Researcher: The binder covers a mostly helical surface of orotidine 5'-phosphate decarboxylase from an Omnitrophica bacterium, where nonpolar side chains lie among charged ones.

The target sequence is: MNMRWTSLIVALDADNRRDIERVISALNPCGVKFKIGSIAFTKFGPDFVKRCIARGSDIFLDLKLYDIPNTMKETAAVITEMGCWAFTVHAQAGREALCAVRAEVDLRARVHKIRKPLILGVTKLTSSHASAHAVLTLADTAAACGLDGVIASAKEAHAIKKKFGKSLRVVTPGIRSPQDDRQDQKRITTARAAFAAGADYIVVGRPIIAKKNHRDAARDILST

The starting minibinder, 88 residues long, is: NKRDEKAAKIIAKELYKEGYFKSPEAALYLMREAFKYGELSRLIVKLDELAKENGFEEEFKKIKAIKDEKEREKALREFVYKLAEKLA

Predicted complex (target, then binder):
């Protein structure tokens, strides 16, 4: 069976650049994507991201843009010109901001003849107790503005795919292997379960980057 | 203004139909912004293509040759009105 290497996003949540580069070296040949969040981006900056892209990595820049329309638009323009594979915006920013981002990405990619990054909508804050209704309402806004997908749990993935089908990709974080059995996590989601629920991509951090052999760890995740 | 809005809707619809923008709402947002802030020049390559397709090639060539940015933007605005009427 073909492993879904290109559907795997590896979160680069490491303390130093050397560890991050070691993960990239091990996994880049497998065709995985790499997520760079606010901490790593603040530490290492856009030159590090551009270097990864120049070396052939698909970079998911997960900054969760949430600002006034012009600021989100101008930031999205910069991200597009860097050549990122994907980036996040908060769907709560509203239709004006999301449409500004969508239009700017489309225009910039055509003018510079570069691949359009995927625009992924965040439908809740991690500390939020958003209802399923609120998540679907924000997904509806994302779809109406032409965003390419949303960040959603495996539970939410089913509902989103039922309503939106192929018009919205689903990126599912929080994936664990069965070997990561933890008593304090009652909602353990495996890669197989997430894909079966409708996820197009899964995000995996510590279960891969904390292992000595990163490639074996990724293979184990994708096998389960 | 109502004239700007009518033209923006027509051109945005055309740009979406051609796949230039992924969302009709996003295309409309950009067209509204372009009229509001005098930024139609951001679309000059695409407007040139539309001009050729709709029989305005020589007129648009003169517009592209205008060196003063404010004058060119005013000419672009008048051209977009005309193009929208043709496409309507």
């Amino acid at each position: 069976m073909n492993m879904r290497w290109t559907s795997l996003i590896v979160a680069l949540d490491a303390d130093n650049r050397r560890d991050i580069e070691r993960v990239i070296s091990a996994l880049n040949p497998c065709g995985v994507k790499f997520k760079i969040g606010s901490i790593a981006f603040t530490k290492f900056g856009p030159d590090f991201v551009k270097r990864c892209i120049a070396r052939g990595s698909d970079i998911f820049l997960d900054l969760k843009l949430y600002d006034i329309p012009n600021t989100m638009k101008e930031t999205a323009a910069v991200i597009t010109e860097m050549g990122c594979w994907a980036f996040t915006v908060h769907a709560q920013a509203g239709r004006e901001a999301l449409c500004a981002v969508r239009a700017e990405v489309d225009l910039r990619a055509r003018v510079h003849k570069i691949r359009k990054p995927l625009i992924l909508g965040v439908t809740k804050l991690t500390s939020s107790h958003a209802s399923a209704h609120a998540v679907l309402t924000l997904a509806d806004t994302a779809a109406a503005c032409g965003l390419d997908g949303v960040i959603a749990s495996a539970k939410e993935a089913h509902a989103i795919k039922k309503k939106f089908g192929k018009s919205l990709r689903v990126v599912t974080p929080g994936i664990r292997s069965p070997q990561d059995d933890r008593q304090d996590q009652k909602r353990i989601t495996t890669a197989r379960a997430a894909f079966a629920a409708g996820a197009d991509y899964i995000v995996v951090g510590r279960p891969i980057i904390a292992k000595k052999n990163h490639r074996d760890a990724a293979r184990d995740i994708l096998s389960t | 203004n109502k004239r700007d809005e009518k033209a923006a809707k027509i051109i945005a619809k055309e740009l979406y139909k051609e796949g230039y923008f992924k969302s009709p709402e996003a295309a409309l947002y950009l067209m509204r912004e372009a009229f509001k802030y005098g930024e139609l020049s951001r679309l000059i390559v695409k407007l040139d293509e539309l001009a050729k397709e709709n029989g305005f090639e020589e007129e648009f060539k003169k517009i592209k040759a205008i060196k003063d940015e404010k004058e060119r933007e005013k000419a672009l605005r008048e051209f977009v009105y005309k193009l929208a009427e043709k496409l309507a």

What kind of evidence do we have?

Modeller: All structures and outcomes here are computed, so experiments might show different effects on binding. Each design is compared with the parent sequence, meaning the best one so far.

Researcher: What does F21I do in the binder's loop before helix 2?

Modeller: Predicted affinity increases. Phenylalanine rests against target A103 and D106, whereas isoleucine touches only A103, and binder A26 and L30 lose contact with A103. These losses don't explain the gain, but I21 joins the parent sequence.

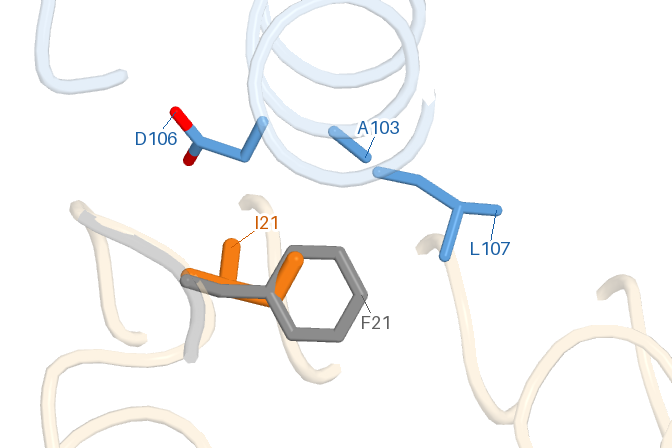
F21I near target A103, D106 and L107, with the old side chain gray, the new one orange and target residues blue. The close-ups each come from a single predicted structure, whose polar contacts are dashed; the text counts only contacts that most of the models share.

Researcher: And Y20M, next door?

Modeller: It is predicted to be neutral. Methionine keeps tyrosine's contact with target R110 but loses L107. R110 also gains a salt bridge to binder E49 and a like-charged neighbour in binder K46, so the effects may cancel. Y20 stays.

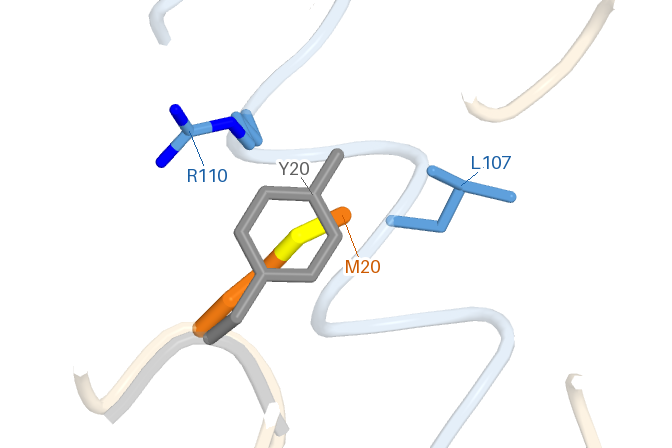
Y20M beside target L107 and R110.

Researcher: What about Y29A in helix 2?

Modeller: This design scores below the parent sequence. Tyrosine covers target E96, C99 and A100, while alanine has no steady contact. A new salt bridge from binder E33 to target K73 apparently cannot make up for the ring.

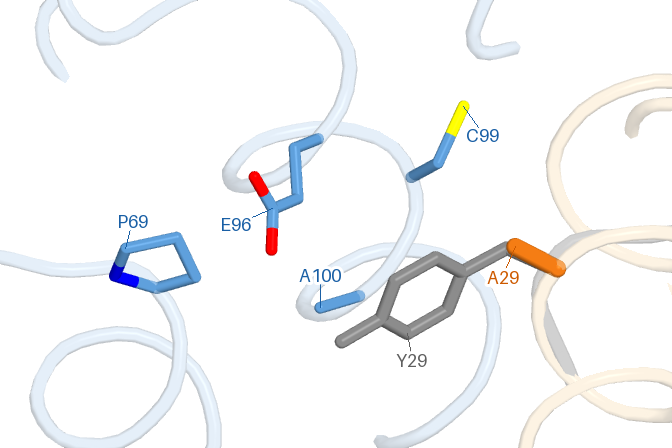
Y29A with target E96, C99 and A100.

Researcher: Suppose I21Q and Y29R come together?

Modeller: Predicted affinity decreases sharply, and the binder cannot be placed reliably. Polar replacements may poorly suit target A103, C99 and A100, which the old side chains cover, but their separate effects are unknown.

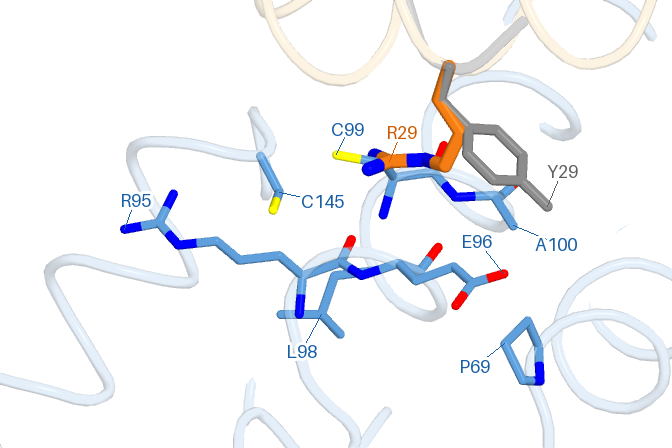
Y29R laid onto the earlier design's pose, near target E96, C99 and A100.

Researcher: How about K46L in helix 3 with L76A in helix 5?

Modeller: The pair is predicted to be beneficial, and both are carried forward. K46 has no steady partner, but leucine settles against target L107 and R110. Binder I21 gains target D106 and binder L30 regains A103, while binder Y20 leaves L107. Position 76 has no lasting target contact either way. The added nonpolar packing is a plausible cause, though L76A may contribute.

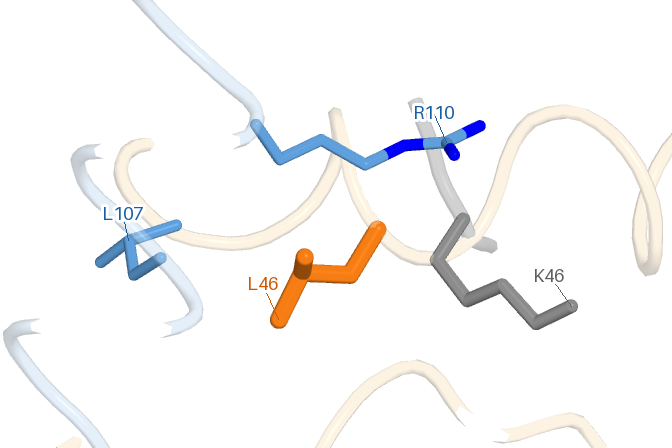
K46L alongside target L107 and R110.

Researcher: What happens with Y29I?

Modeller: Predicted affinity decreases. Isoleucine keeps target C99 but loses E96 and A100, suggesting that a branched side chain covers this patch less well than a flat ring. The drop comes despite gains elsewhere, including salt bridges from binder E33 and D48 to target K73 and R110, respectively.

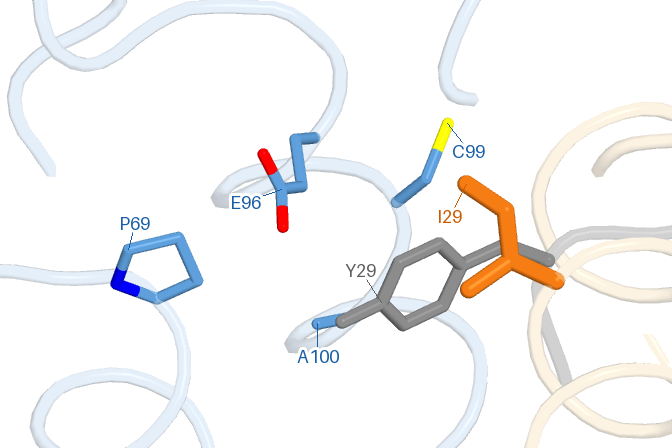
Y29I near target E96, C99 and A100.

Researcher: And E25I in helix 2 with R42K in helix 3?

Modeller: The design scores below the parent sequence. Isoleucine lies against target R95, C99, A144 and C145, but gives up glutamate's salt bridge to R95. Lysine loses arginine's bridge to target E104 and only grazes L107. Either lost charge pair could matter.

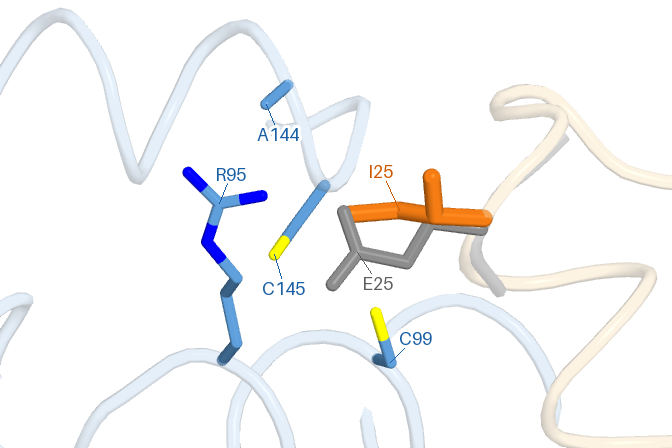
E25I among target R95, C99, A144 and C145.

Researcher: What if R42K comes with the loop replacement S23T?

Modeller: That is predicted to be deleterious. Serine hydrogen-bonds to the backbone of target A144 and touches C145, while threonine merely brushes them. Lysine again lacks the E104 bridge and remains near the positive target R108. Binder I21 also loses its contacts, although K22 and A26 gain some. R42K is common to both designs, but neither isolates it.

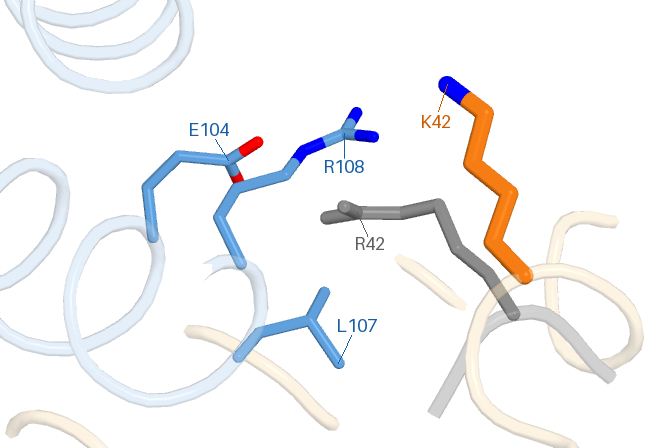
R42K with target E104, L107 and R108.

Researcher: How do E25D and A26K fare in helix 2?

Modeller: They score far below the parent sequence, with no dependable binding arrangement. Binder A26 sits against target C99 and R102, where lysine might crowd the surface and repel the arginine. Aspartate might also be too short to pair well with target R95.

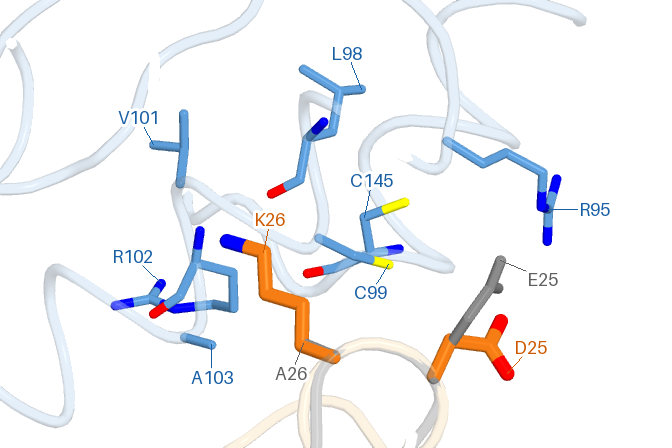
A26K and E25D laid onto the earlier design's pose, near target R95, C99 and R102.

Researcher: What about restoring two starting residues with I21F and L46K?

Modeller: Predicted affinity decreases greatly. Phenylalanine adds target L107 to its position's contacts. Lysine keeps L107, trades target R110 for V111 and brings its charge near R108. Binder R42 also loses its E104 bridge, and binder E25 its C99 contact. Poorer charge matching may contribute to the drop.

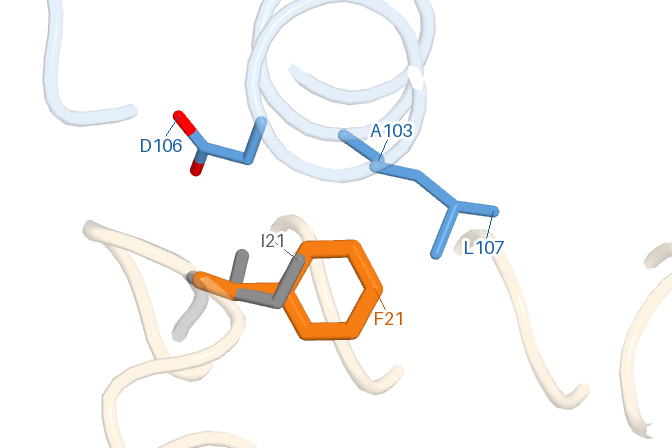
I21F beside target A103, D106 and L107.

Researcher: And L30K in helix 2 with R42Q?

Modeller: The combination is predicted to be strongly deleterious. Lysine keeps leucine's contact with target A103 and pairs with E104, but approaches the positive K73. Glutamine holds none of arginine's contacts. A bridge to E104 from elsewhere thus seems insufficient.

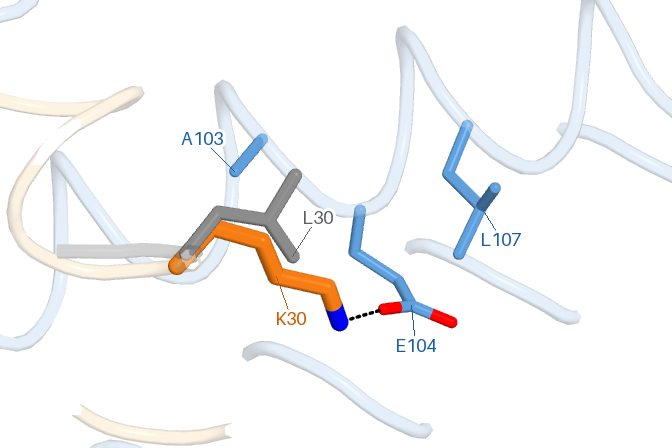
L30K near target A103, E104 and L107.

Researcher: What comes of A26K with R42F?

Modeller: This design scores far below the parent sequence, and its placement is uncertain. Phenylalanine cannot form arginine's salt bridge, and lysine may again be too large for alanine's site. Either could be responsible.

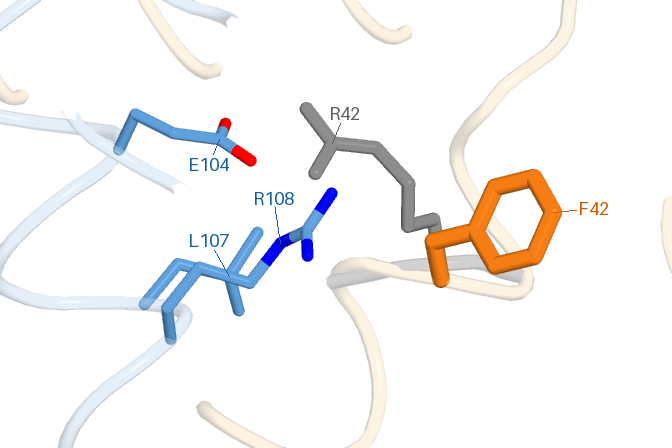
R42F laid onto the earlier design's pose, by target E104, L107 and R108.

Researcher: How does Y29H compare?

Modeller: Predicted affinity is about unchanged, and Y29 stays. Histidine loses target E96 but keeps C99 and A100. Set beside alanine and isoleucine, this suggests that a ring spanning C99 and A100 is the useful feature.

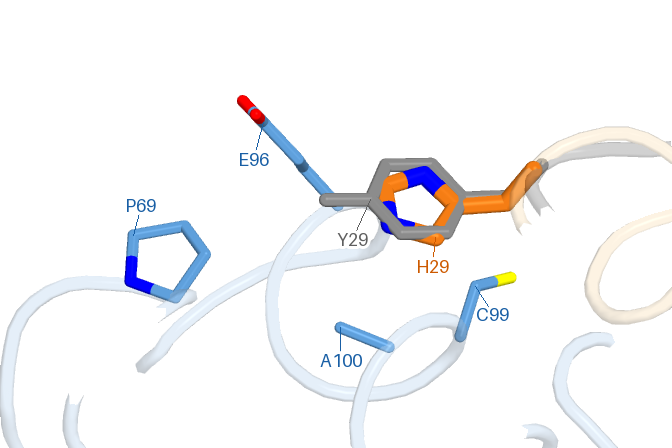
Y29H with target E96, C99 and A100.

Researcher: What about I21Y with E25R?

Modeller: Predicted affinity decreases steeply, and no trustworthy pose emerges. Arginine puts a positive charge where glutamate pairs with target R95, which could cause repulsion. The bulkier tyrosine near target A103 and D106 may also play a part.

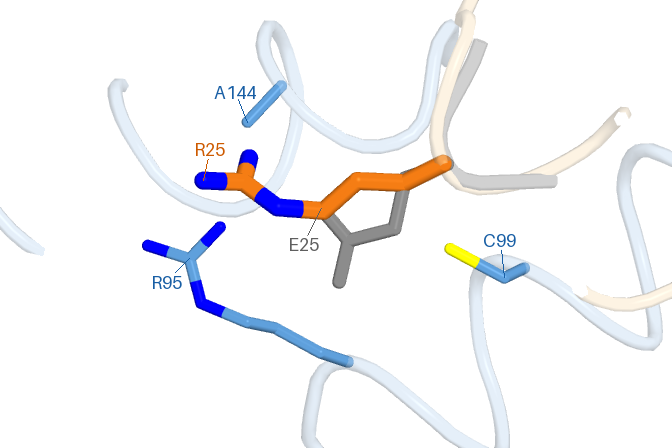
E25R near target R95, C99 and A144.

Researcher: And Y20G in the loop with D48E in helix 3?

Modeller: This design scores above the parent sequence and takes its place. Tyrosine's packing against target R110 gives way to a backbone hydrogen bond from glycine to target K116. The longer glutamate forms a salt bridge with R110, where aspartate has no steady contact. The backbone of binder V45 also bonds to R110, while binder I21 leaves A103. Loop flexibility and added reach may both help.

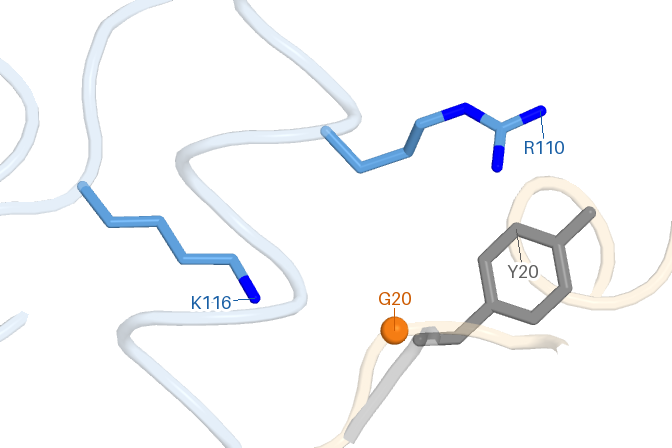
Y20G with target R110 and K116.

Researcher: What do Y29F and R42A do?

Modeller: Together they are predicted to be deleterious. Phenylalanine preserves tyrosine's contacts, whereas alanine loses the bridge to target E104 and scarcely reaches L107. That points toward R42A, without proving it.

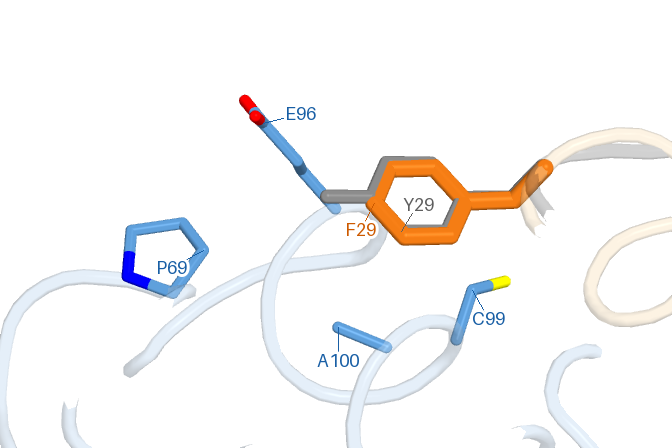
Y29F beside target E96, C99 and A100.

Researcher: And I21T with L46K?

Modeller: Predicted affinity decreases by a wide margin, leaving no reliable pose to inspect. In the parent sequence, I21 touches target D106, and L46 lies against L107 and R110. Both replacements are more polar, and lysine may again suit this arginine-rich area poorly.

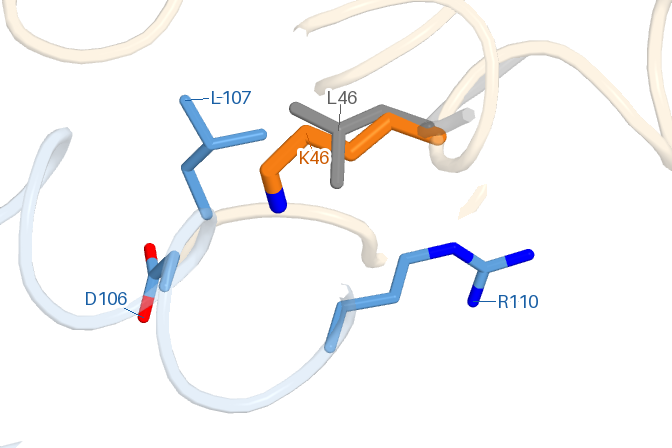
L46K near target D106, L107 and R110.

Researcher: Which design is best overall?

Modeller: The one carrying Y20G, F21I, K46L, D48E and L76A. It scores far above the start, and its interface is predicted with confidence.

Its sequence is: NKRDEKAAKIIAKELYKEGGIKSPEAALYLMREAFKYGELSRLIVLLEELAKENGFEEEFKKIKAIKDEKEREKAAREFVYKLAEKLA

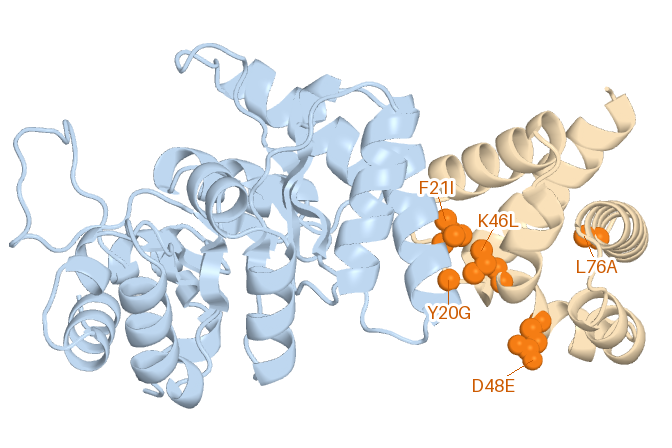
The final complex, with the target pale blue, the binder pale orange and side chains that differ from the start as orange spheres.

Researcher: So what does this target want from a binder?

Modeller: The predictions favor nonpolar packing bordered by matched charges. On binder helix 2, that means a small A26 against target C99 and R102, a ring at 29 over C99 and A100, and L30 on A103, with E25 pairing with target R95. On helix 3, they favor R42 for target E104, leucine at 46 for L107 and R110, and glutamates at 48 and 49 for R110. In the loop, they favor glycine at 20 and isoleucine at 21, with K22 pairing with target D148 and S23 bonding to the A144 backbone.

Many of these preferences are inferred from paired replacements. With that caution, the predictions argue against positive charges at binder positions 25, 26, 30 and 46, against removing the ring at 29, and against replacing R42.